Interviewer: How does a binder grip a surface where exposed hydrophobic side chains and strand backbone lie among many acidic residues? That is the problem at this site on a SirA family protein from Sulfolobaceae.

The target: MSEVIQSKEELRSYLQAKEAIGTDKVEVVVTEDVLEASPEIARKYNYSIVDGEDLPNGYVKLYLVYRKLK

The starting design, a 77-residue minibinder: SKAEEERFKRDLIRVLAILVRIYMRRRGLRLSKKSIMRIAEEIFAYMVRKYGDEYKKVDVTKVAKEYVAELAARLAQ

Folding the sequences together gives this model.
């Protein structure tokens, strides 16, 4: 799987679907434009960004963990 | 709750540290983990001072990117 998320709407849909099926840990590759919105979008769907890896061509791999614990 | 506020703060500082590392490395700067964490905490304090109670609504990535750009420029002098 080498699919890169290239729009904010795509990231929102992706994380919404992952939250809906209860996925605890998510790894995504995003473009620079999406990276800029990623912290806000992750928080909206109760994911925390816990690590990131710079990739060639300005892409970033993000490691997210579901953090809706009370 | 105070526990939720501290978790938000900790998570935000972690995101800032990740962004600082990425943006510094893109500029050719390799900093120690301690230096990265110190810068992340400085950005957090700057955000709280500048935005007050609204700091939670701030675009974290934009702030980190701009802060790193300015710091890197000063280091080049």
């Amino acid at each position: 799987m080498s699919e890169v998320i290239q729009s904010k709407e795509e990231l929102r849909s992706y994380l919404q679907a992952k939250e809906a099926i209860g996925t605890d840990k998510v790894e995504v590759v995003v473009t620079e434009d999406v990276l800029e919105a990623s912290p806000e979008i992750a928080r909206k769907y109760n994911y925390s960004i816990v690590d990131g890896e710079d990739l060639p061509n300005g892409y970033v791999k993000l490691y997210l963990v579901y953090r809706k614990l009370k | 709750s105070k526990a939720e506020e501290e978790r938000f703060k900790r998570d935000l500082i972690r995101v800032l540290a990740i962004l600082v590392r990425i943006y510094m490395r893109r500029r050719g700067l390799r900093l120690s983990k301690k230096s990265i964490m110190r810068i992340a905490e400085e950005i957090f304090a700057y955000m709280v001072r500048k935005y007050g109670d609204e700091y939670k609504k701030v675009d974290v990535t934009k702030v980190a990117k701009e802060y790193v750009a300015e710091l890197a420029a000063r280091l080049a002098q």

Designer: It has to cover the greasy patches while leaving polar groups with partners or water. At the start, its helix 1 lies across the target's helical and strand surfaces, and helix 3 reaches the target's E32, L35 and E36. All structures and binding changes here are computed predictions, not laboratory measurements.

Interviewer: What comes of I18V/I22L, in helix 1?

Designer: The pair is expected to help, and is carried forward. The smaller V18 still touches the target's I49, V50 and D51, while position 22 moves from target D54 to E53. These modest changes don't clearly explain the gain.

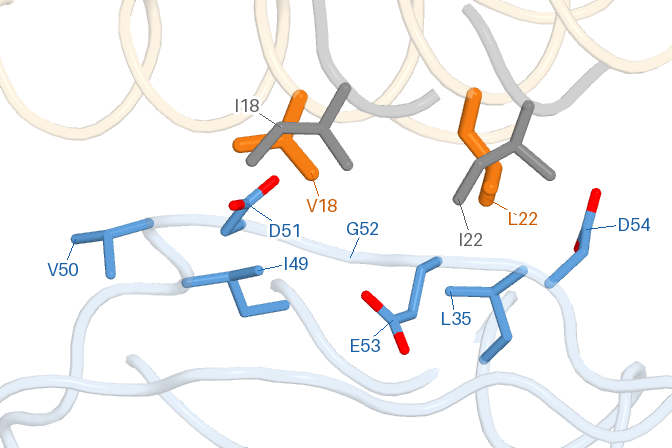
I18V/I22L near target I49, V50, D51, E53 and D54, with old side chains gray, new ones orange and target residues blue. Throughout, dashed lines are the polar contacts of just the one model drawn; a bond that most other predictions lack is treated as absent in the text.

Interviewer: And D11L/R14K/R25Y, along the same helix?

Designer: That is expected to hurt badly. Beforehand, D11 grazes the target's S48, R14 rests on its V50, and R25 has no lasting partner. Afterward, the binder cannot be placed reliably, so the cause stays unclear.

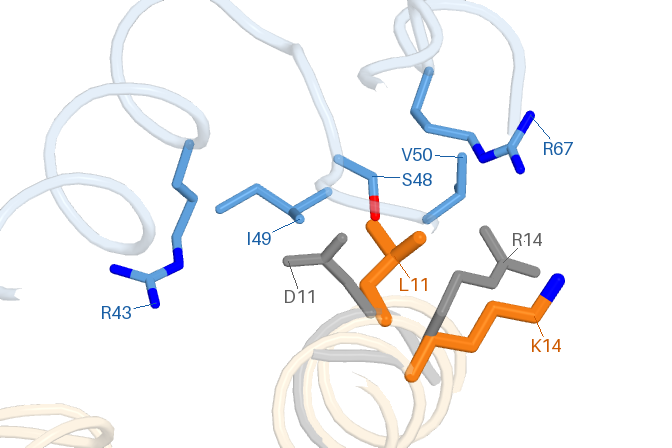
D11L and R14K overlaid on the earlier pose, near target R43, S48, V50 and R67.

Interviewer: What about R7L alone?

Designer: It is expected to help, and it stays. Near the start of helix 1, an arginine lying against the target's R67 becomes a leucine against its L69. Trading two neighboring positive charges for a hydrophobic pairing plausibly explains the benefit.

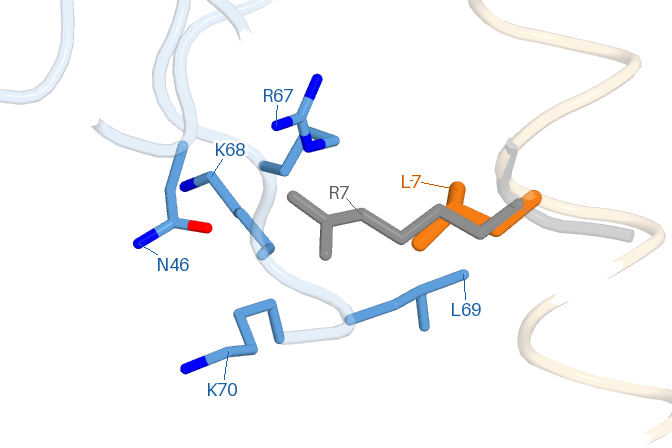
R7L beside target R67 and L69.

Interviewer: How does R14N/Y23D/V60S fare?

Designer: It is expected to hurt considerably. In helix 1, position 14 loosens its hold on the target's V50, and position 23 loses faint contact with target E32 and L35. In helix 3, the binder's V60 covers target P39, which serine only skims. Lost packing may matter, but no single mutation can be blamed.

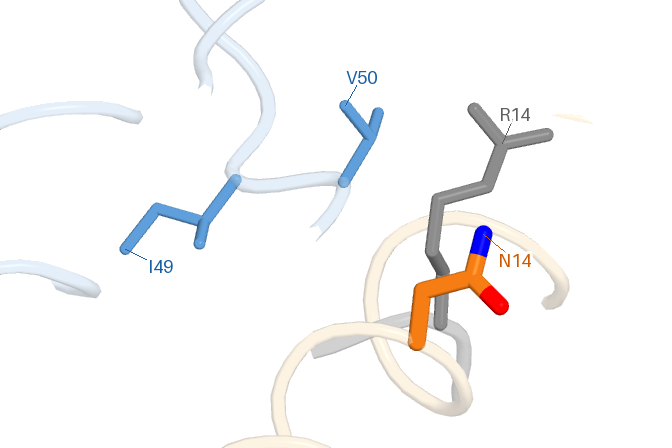
R14N beside target I49 and V50.

Interviewer: Suppose the mutations are L7D/F8W/T61F.

Designer: They are expected to hurt severely, leaving no dependable binding arrangement. Previously, L7 meets the target's L69, F8 its R43, and T61 hydrogen-bonds to its E36 backbone. A charge at a hydrophobic contact, added bulk and a missing hydroxyl are all possible causes.

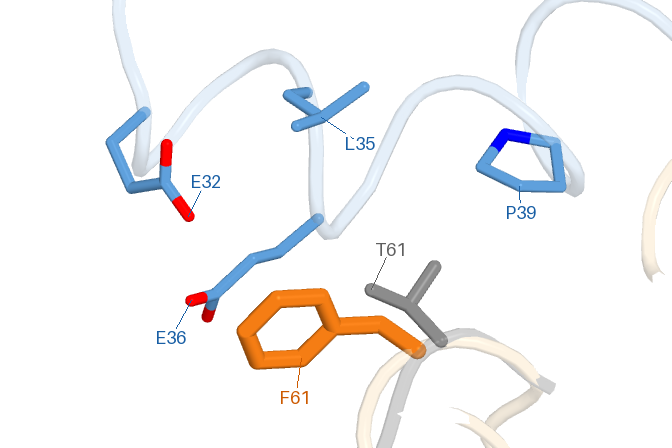
T61F overlaid on the earlier pose, near target L35, E36 and P39.

Interviewer: What happens with L22M/R25K, late in helix 1?

Designer: This too is expected to hurt greatly. M22 touches the target's E32 and D54 instead of E53 and D54, and K25 gains a salt bridge to that D54. But the binder shifts, and its D11 loses bonds to target S48 and R67, which may outweigh the new bridge.

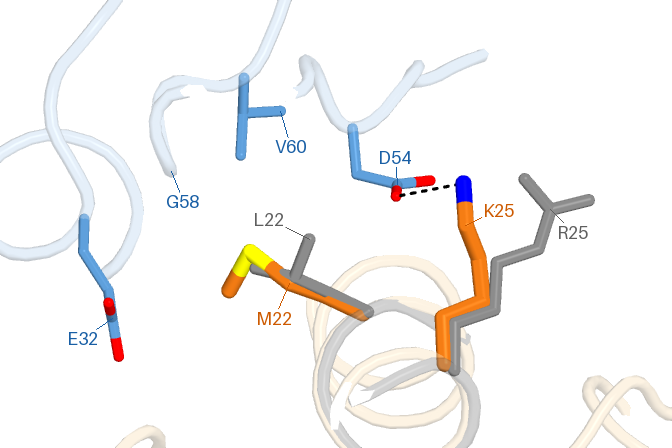
L22M/R25K near target E32 and D54, with the old binder overlaid on the new pose.

Interviewer: And R14N/T61H/K65N?

Designer: Together they are expected to hurt a lot. N14 lets go of the target's V50. In helix 3, H61 still touches target E36 but lacks threonine's backbone hydrogen bond, and neutral N65 gives up lysine's salt bridges to target E32 and E36. Both helices seem to lose support.

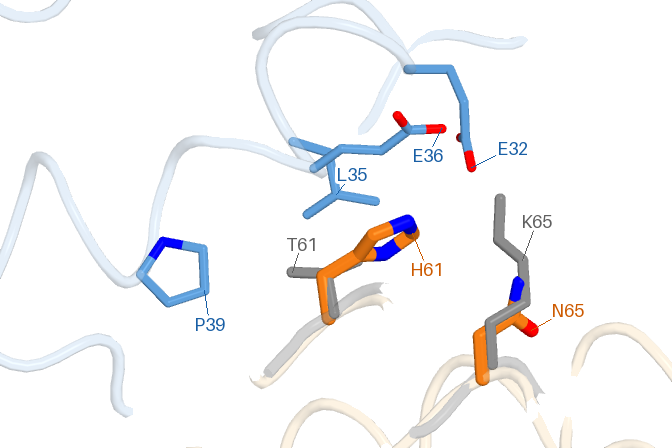
T61H and K65N near target E32 and E36.

Interviewer: Where does R10E/D11S/R14N lead?

Designer: It is expected to help, and becomes the best design so far. Position 10, previously unpartnered, forms a salt bridge with the target's R67. Position 11 gives up bridges to target R43 and R67, but the binder shifts, and both S11 and N14 hydrogen-bond to the backbone of target I49. Short polar side chains may let the helix settle against that strand. R14N also appears in two unfavorable rounds, so its value probably depends on its neighbors.

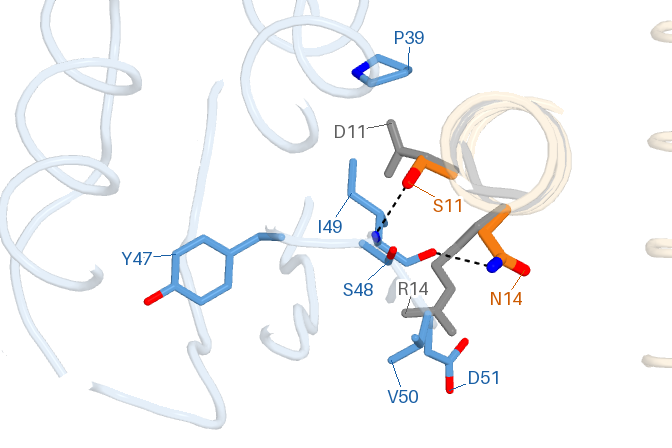
D11S and R14N near target P39, I49 and V50, with the old binder overlaid on the new pose.

Interviewer: What does V15N/R21Y/L22M do?

Designer: It is expected to hurt sharply, and no trustworthy pose emerges. V15 normally nestles among the target's L35, P39 and I49, while R21 and L22 touch its D54. Burying polar asparagine in that hydrophobic patch is a reasonable suspect, though it isn't tested alone.

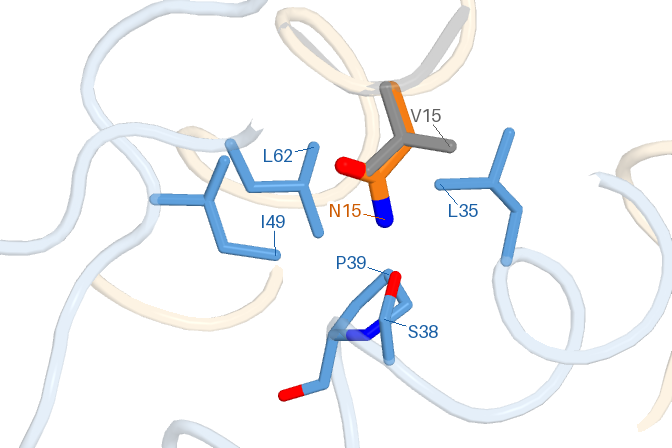
V15N overlaid on the earlier pose, among target L35, P39 and I49.

Interviewer: And R25K by itself?

Designer: Little change is expected, so R25 stays. Either positive side chain forms a salt bridge with the target's D54.

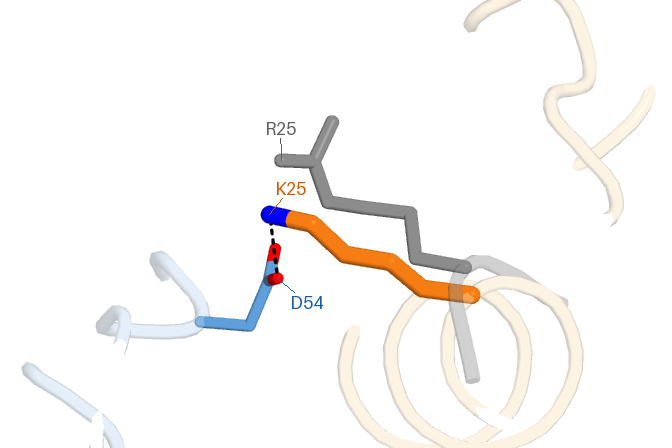
R25K beside target D54.

Interviewer: How about L19Q/L22M?

Designer: This pair is expected to hurt heavily. The two leucines touch the target's L35 and D54 respectively, and with both replaced the binder has no convincing placement. There are no new contacts to interpret.

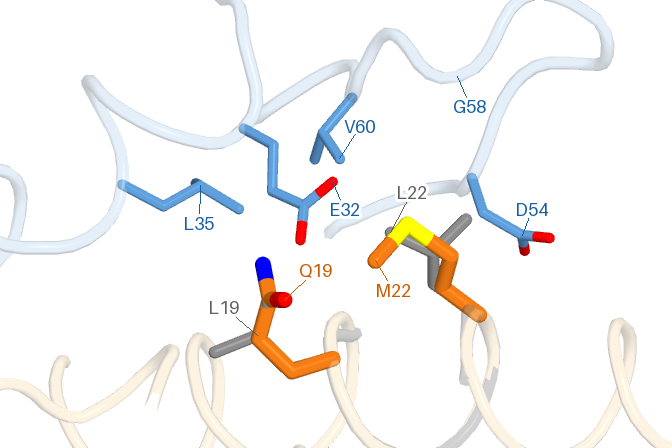
L19Q/L22M overlaid on the earlier pose, near target E32, L35 and D54.

Interviewer: What of K56M, in the binder's loop?

Designer: It is expected to hurt. Neither residue keeps contact with the target, and binder E10 even gains a hydrogen bond to target S48, so the contacts don't account for the loss.

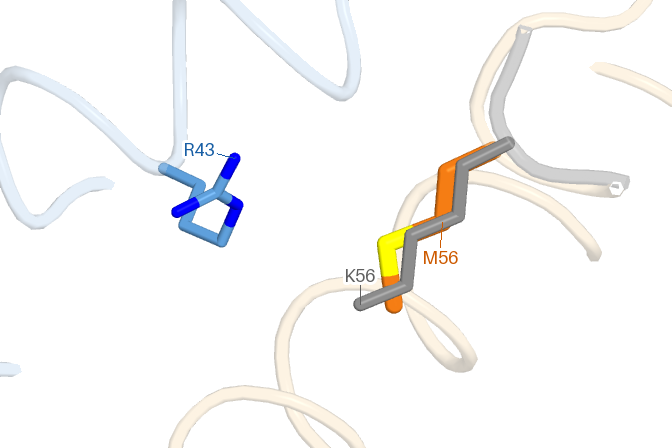
K56M with target R43.

Interviewer: Then V18E/D59S?

Designer: The expected effect is about neutral, and neither is kept. E18 retains valine's contacts with the target's G52 and V60 and adds hydrogen bonds to its E53 and D54 backbone, but brings negative charge near its D51 and D54. In the loop, S59 replaces a like-charge encounter with target E36 with a hydrogen bond. Gains and costs may cancel.

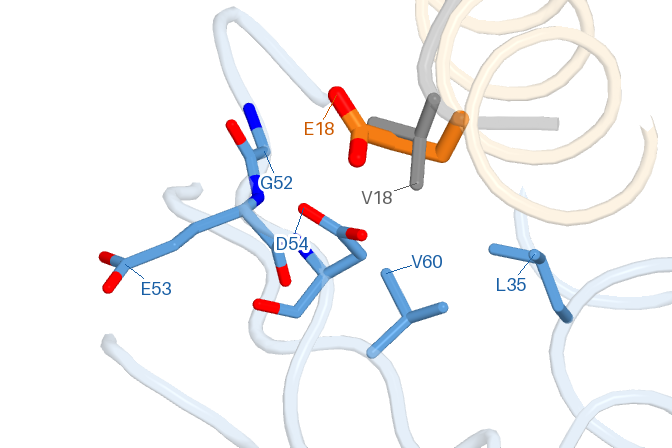
V18E near target G52, E53, D54 and V60.

Interviewer: What about combining L19Q/L22M/D59S?

Designer: That is expected to help, and all three enter the best design so far. Q19 keeps contact with the target's L35, and M22 reaches its E32 as well as D54. S59 hydrogen-bonds to target E36, as do the backbones of binder V60 and T61. Only D59S separates this from the unfavorable L19Q/L22M round, so it makes the difference here, probably by removing repulsion and letting that glutamate approach the start of helix 3.

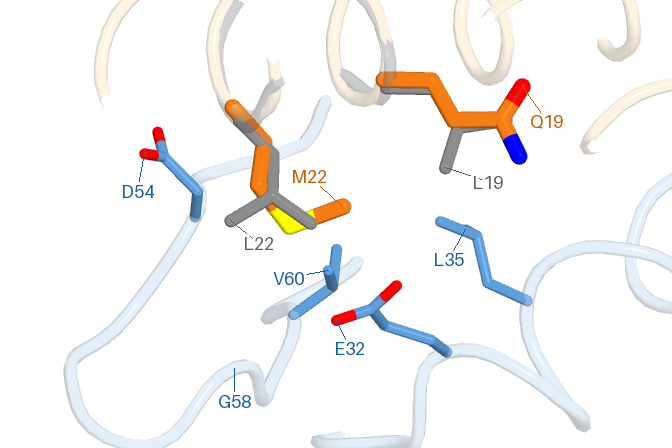
L19Q and L22M near target E32, L35 and D54.

Interviewer: And A3E, early in helix 1?

Designer: No real difference is expected, and A3 remains. Alanine and glutamate both touch the target's L69, and the added charge finds no partner.

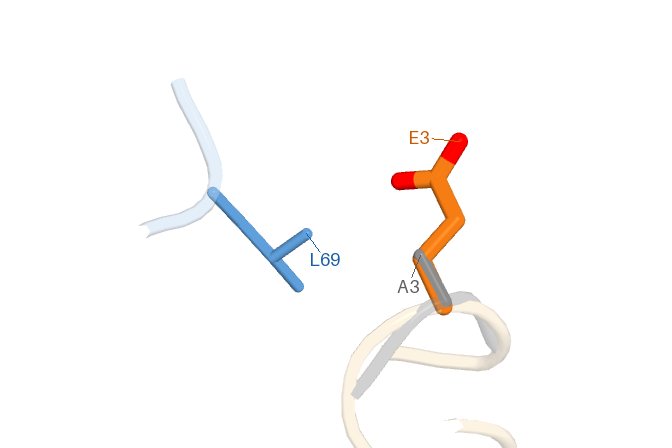
A3E beside target L69.

Interviewer: How does N14Y/V18I/T61R turn out?

Designer: It is expected to hurt substantially. The larger residues add contacts: Y14 with the target's D51, I18 with its L35, and R61 through salt bridges with its E32 and D33. Yet position 14 loses its hydrogen bond to target I49, position 61 its bond to target E36, and binder E4 its bridge to target R43. Extra bulk may disturb the close fit.

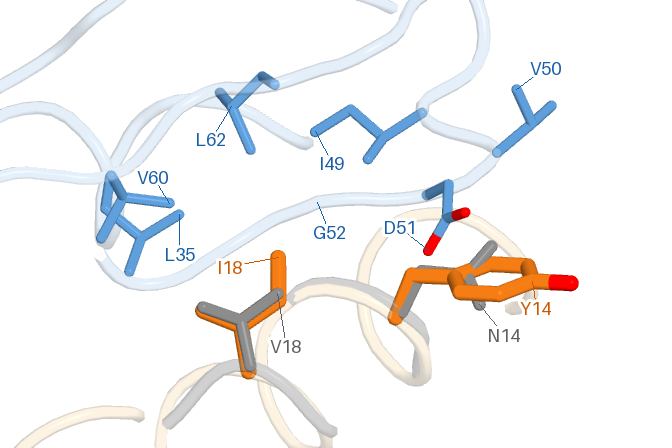
N14Y and V18I near target L35, I49, V50, D51 and G52.

Interviewer: What does R25K do in this background?

Designer: It is again expected to leave binding much the same, and isn't adopted. Both residues lie against the target's D54 and pair with its charge.

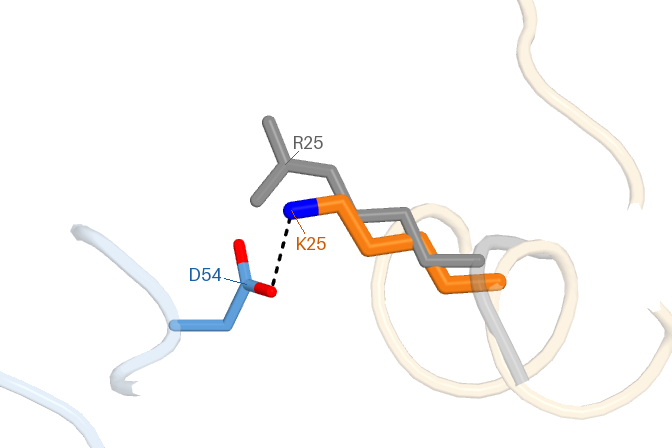
R25K next to target D54.

Interviewer: And Q19E/M22L/V60S?

Designer: These are expected to hurt badly, with the binder's position left uncertain. Beforehand, Q19 touches the target's L35, M22 its E32 and D54, and the binder's V60 backbone bonds to target E36. Another acid near this acidic surface could be costly, as could losing valine's bulk.

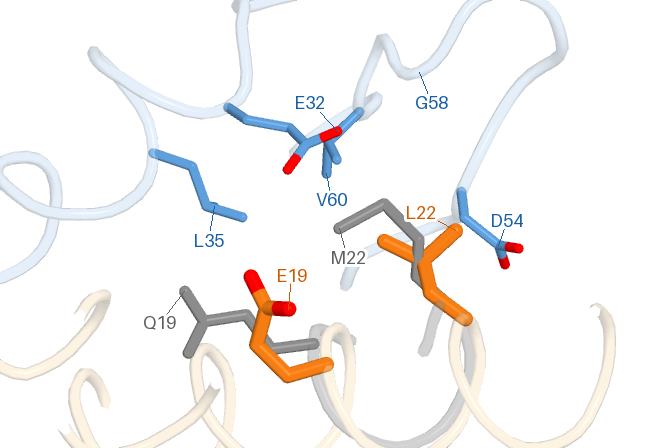
Q19E and M22L overlaid on the earlier pose, near target E32, L35 and D54.

Interviewer: Which design comes out best overall?

Designer: The one from the L19Q/L22M/D59S round, predicted to bind far better than the start. Altogether it carries R7L/R10E/D11S/R14N/I18V/L19Q/I22M/D59S.

Its sequence: SKAEEELFKESLINVLAVQVRMYMRRRGLRLSKKSIMRIAEEIFAYMVRKYGDEYKKVSVTKVAKEYVAELAARLAQ

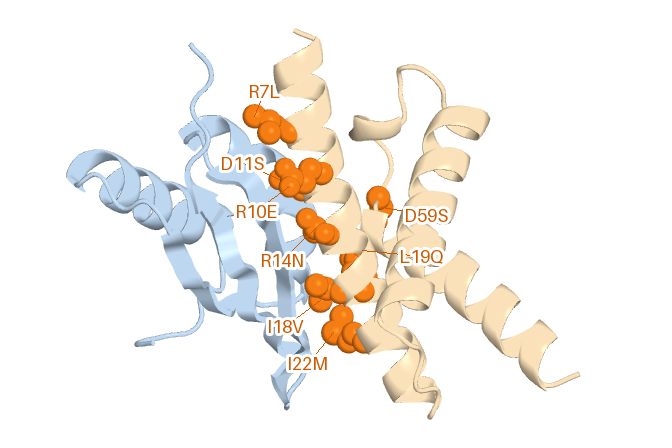
The final complex, with the target pale blue, the binder pale orange and side chains that differ from the start as orange spheres.

Interviewer: So what does this target want from a binder?

Designer: The predictions favor a helix 1 that matches each patch it crosses. Hydrophobic residues suit four positions: L7 against the target's L69, F8 against its P39 and R43, V15 among its L35, P39 and I49, and V18 against its G52 and V60. Between them, short polar S11 and N14 bond to the target's I49 backbone. Further along, Q19 and M22 cover target L35, E32 and D54, a pairing favored only alongside S59.

Around that core, they favor complementary charges: E4 for the target's R43, R21 and either arginine or lysine at 25 for its D54, and R26 for its E32. The target's E36 is best met by a small, neutral hydrogen-bond donor at binder position 59 and the backbone of 60 and 61.

They disfavor methionine at binder position 56, and combinations that put bulky residues at 61, serine at 60, asparagine at 15, or acids at 7, 19 or 23. Those combined mutations are never separated, so each is a caution rather than a rule.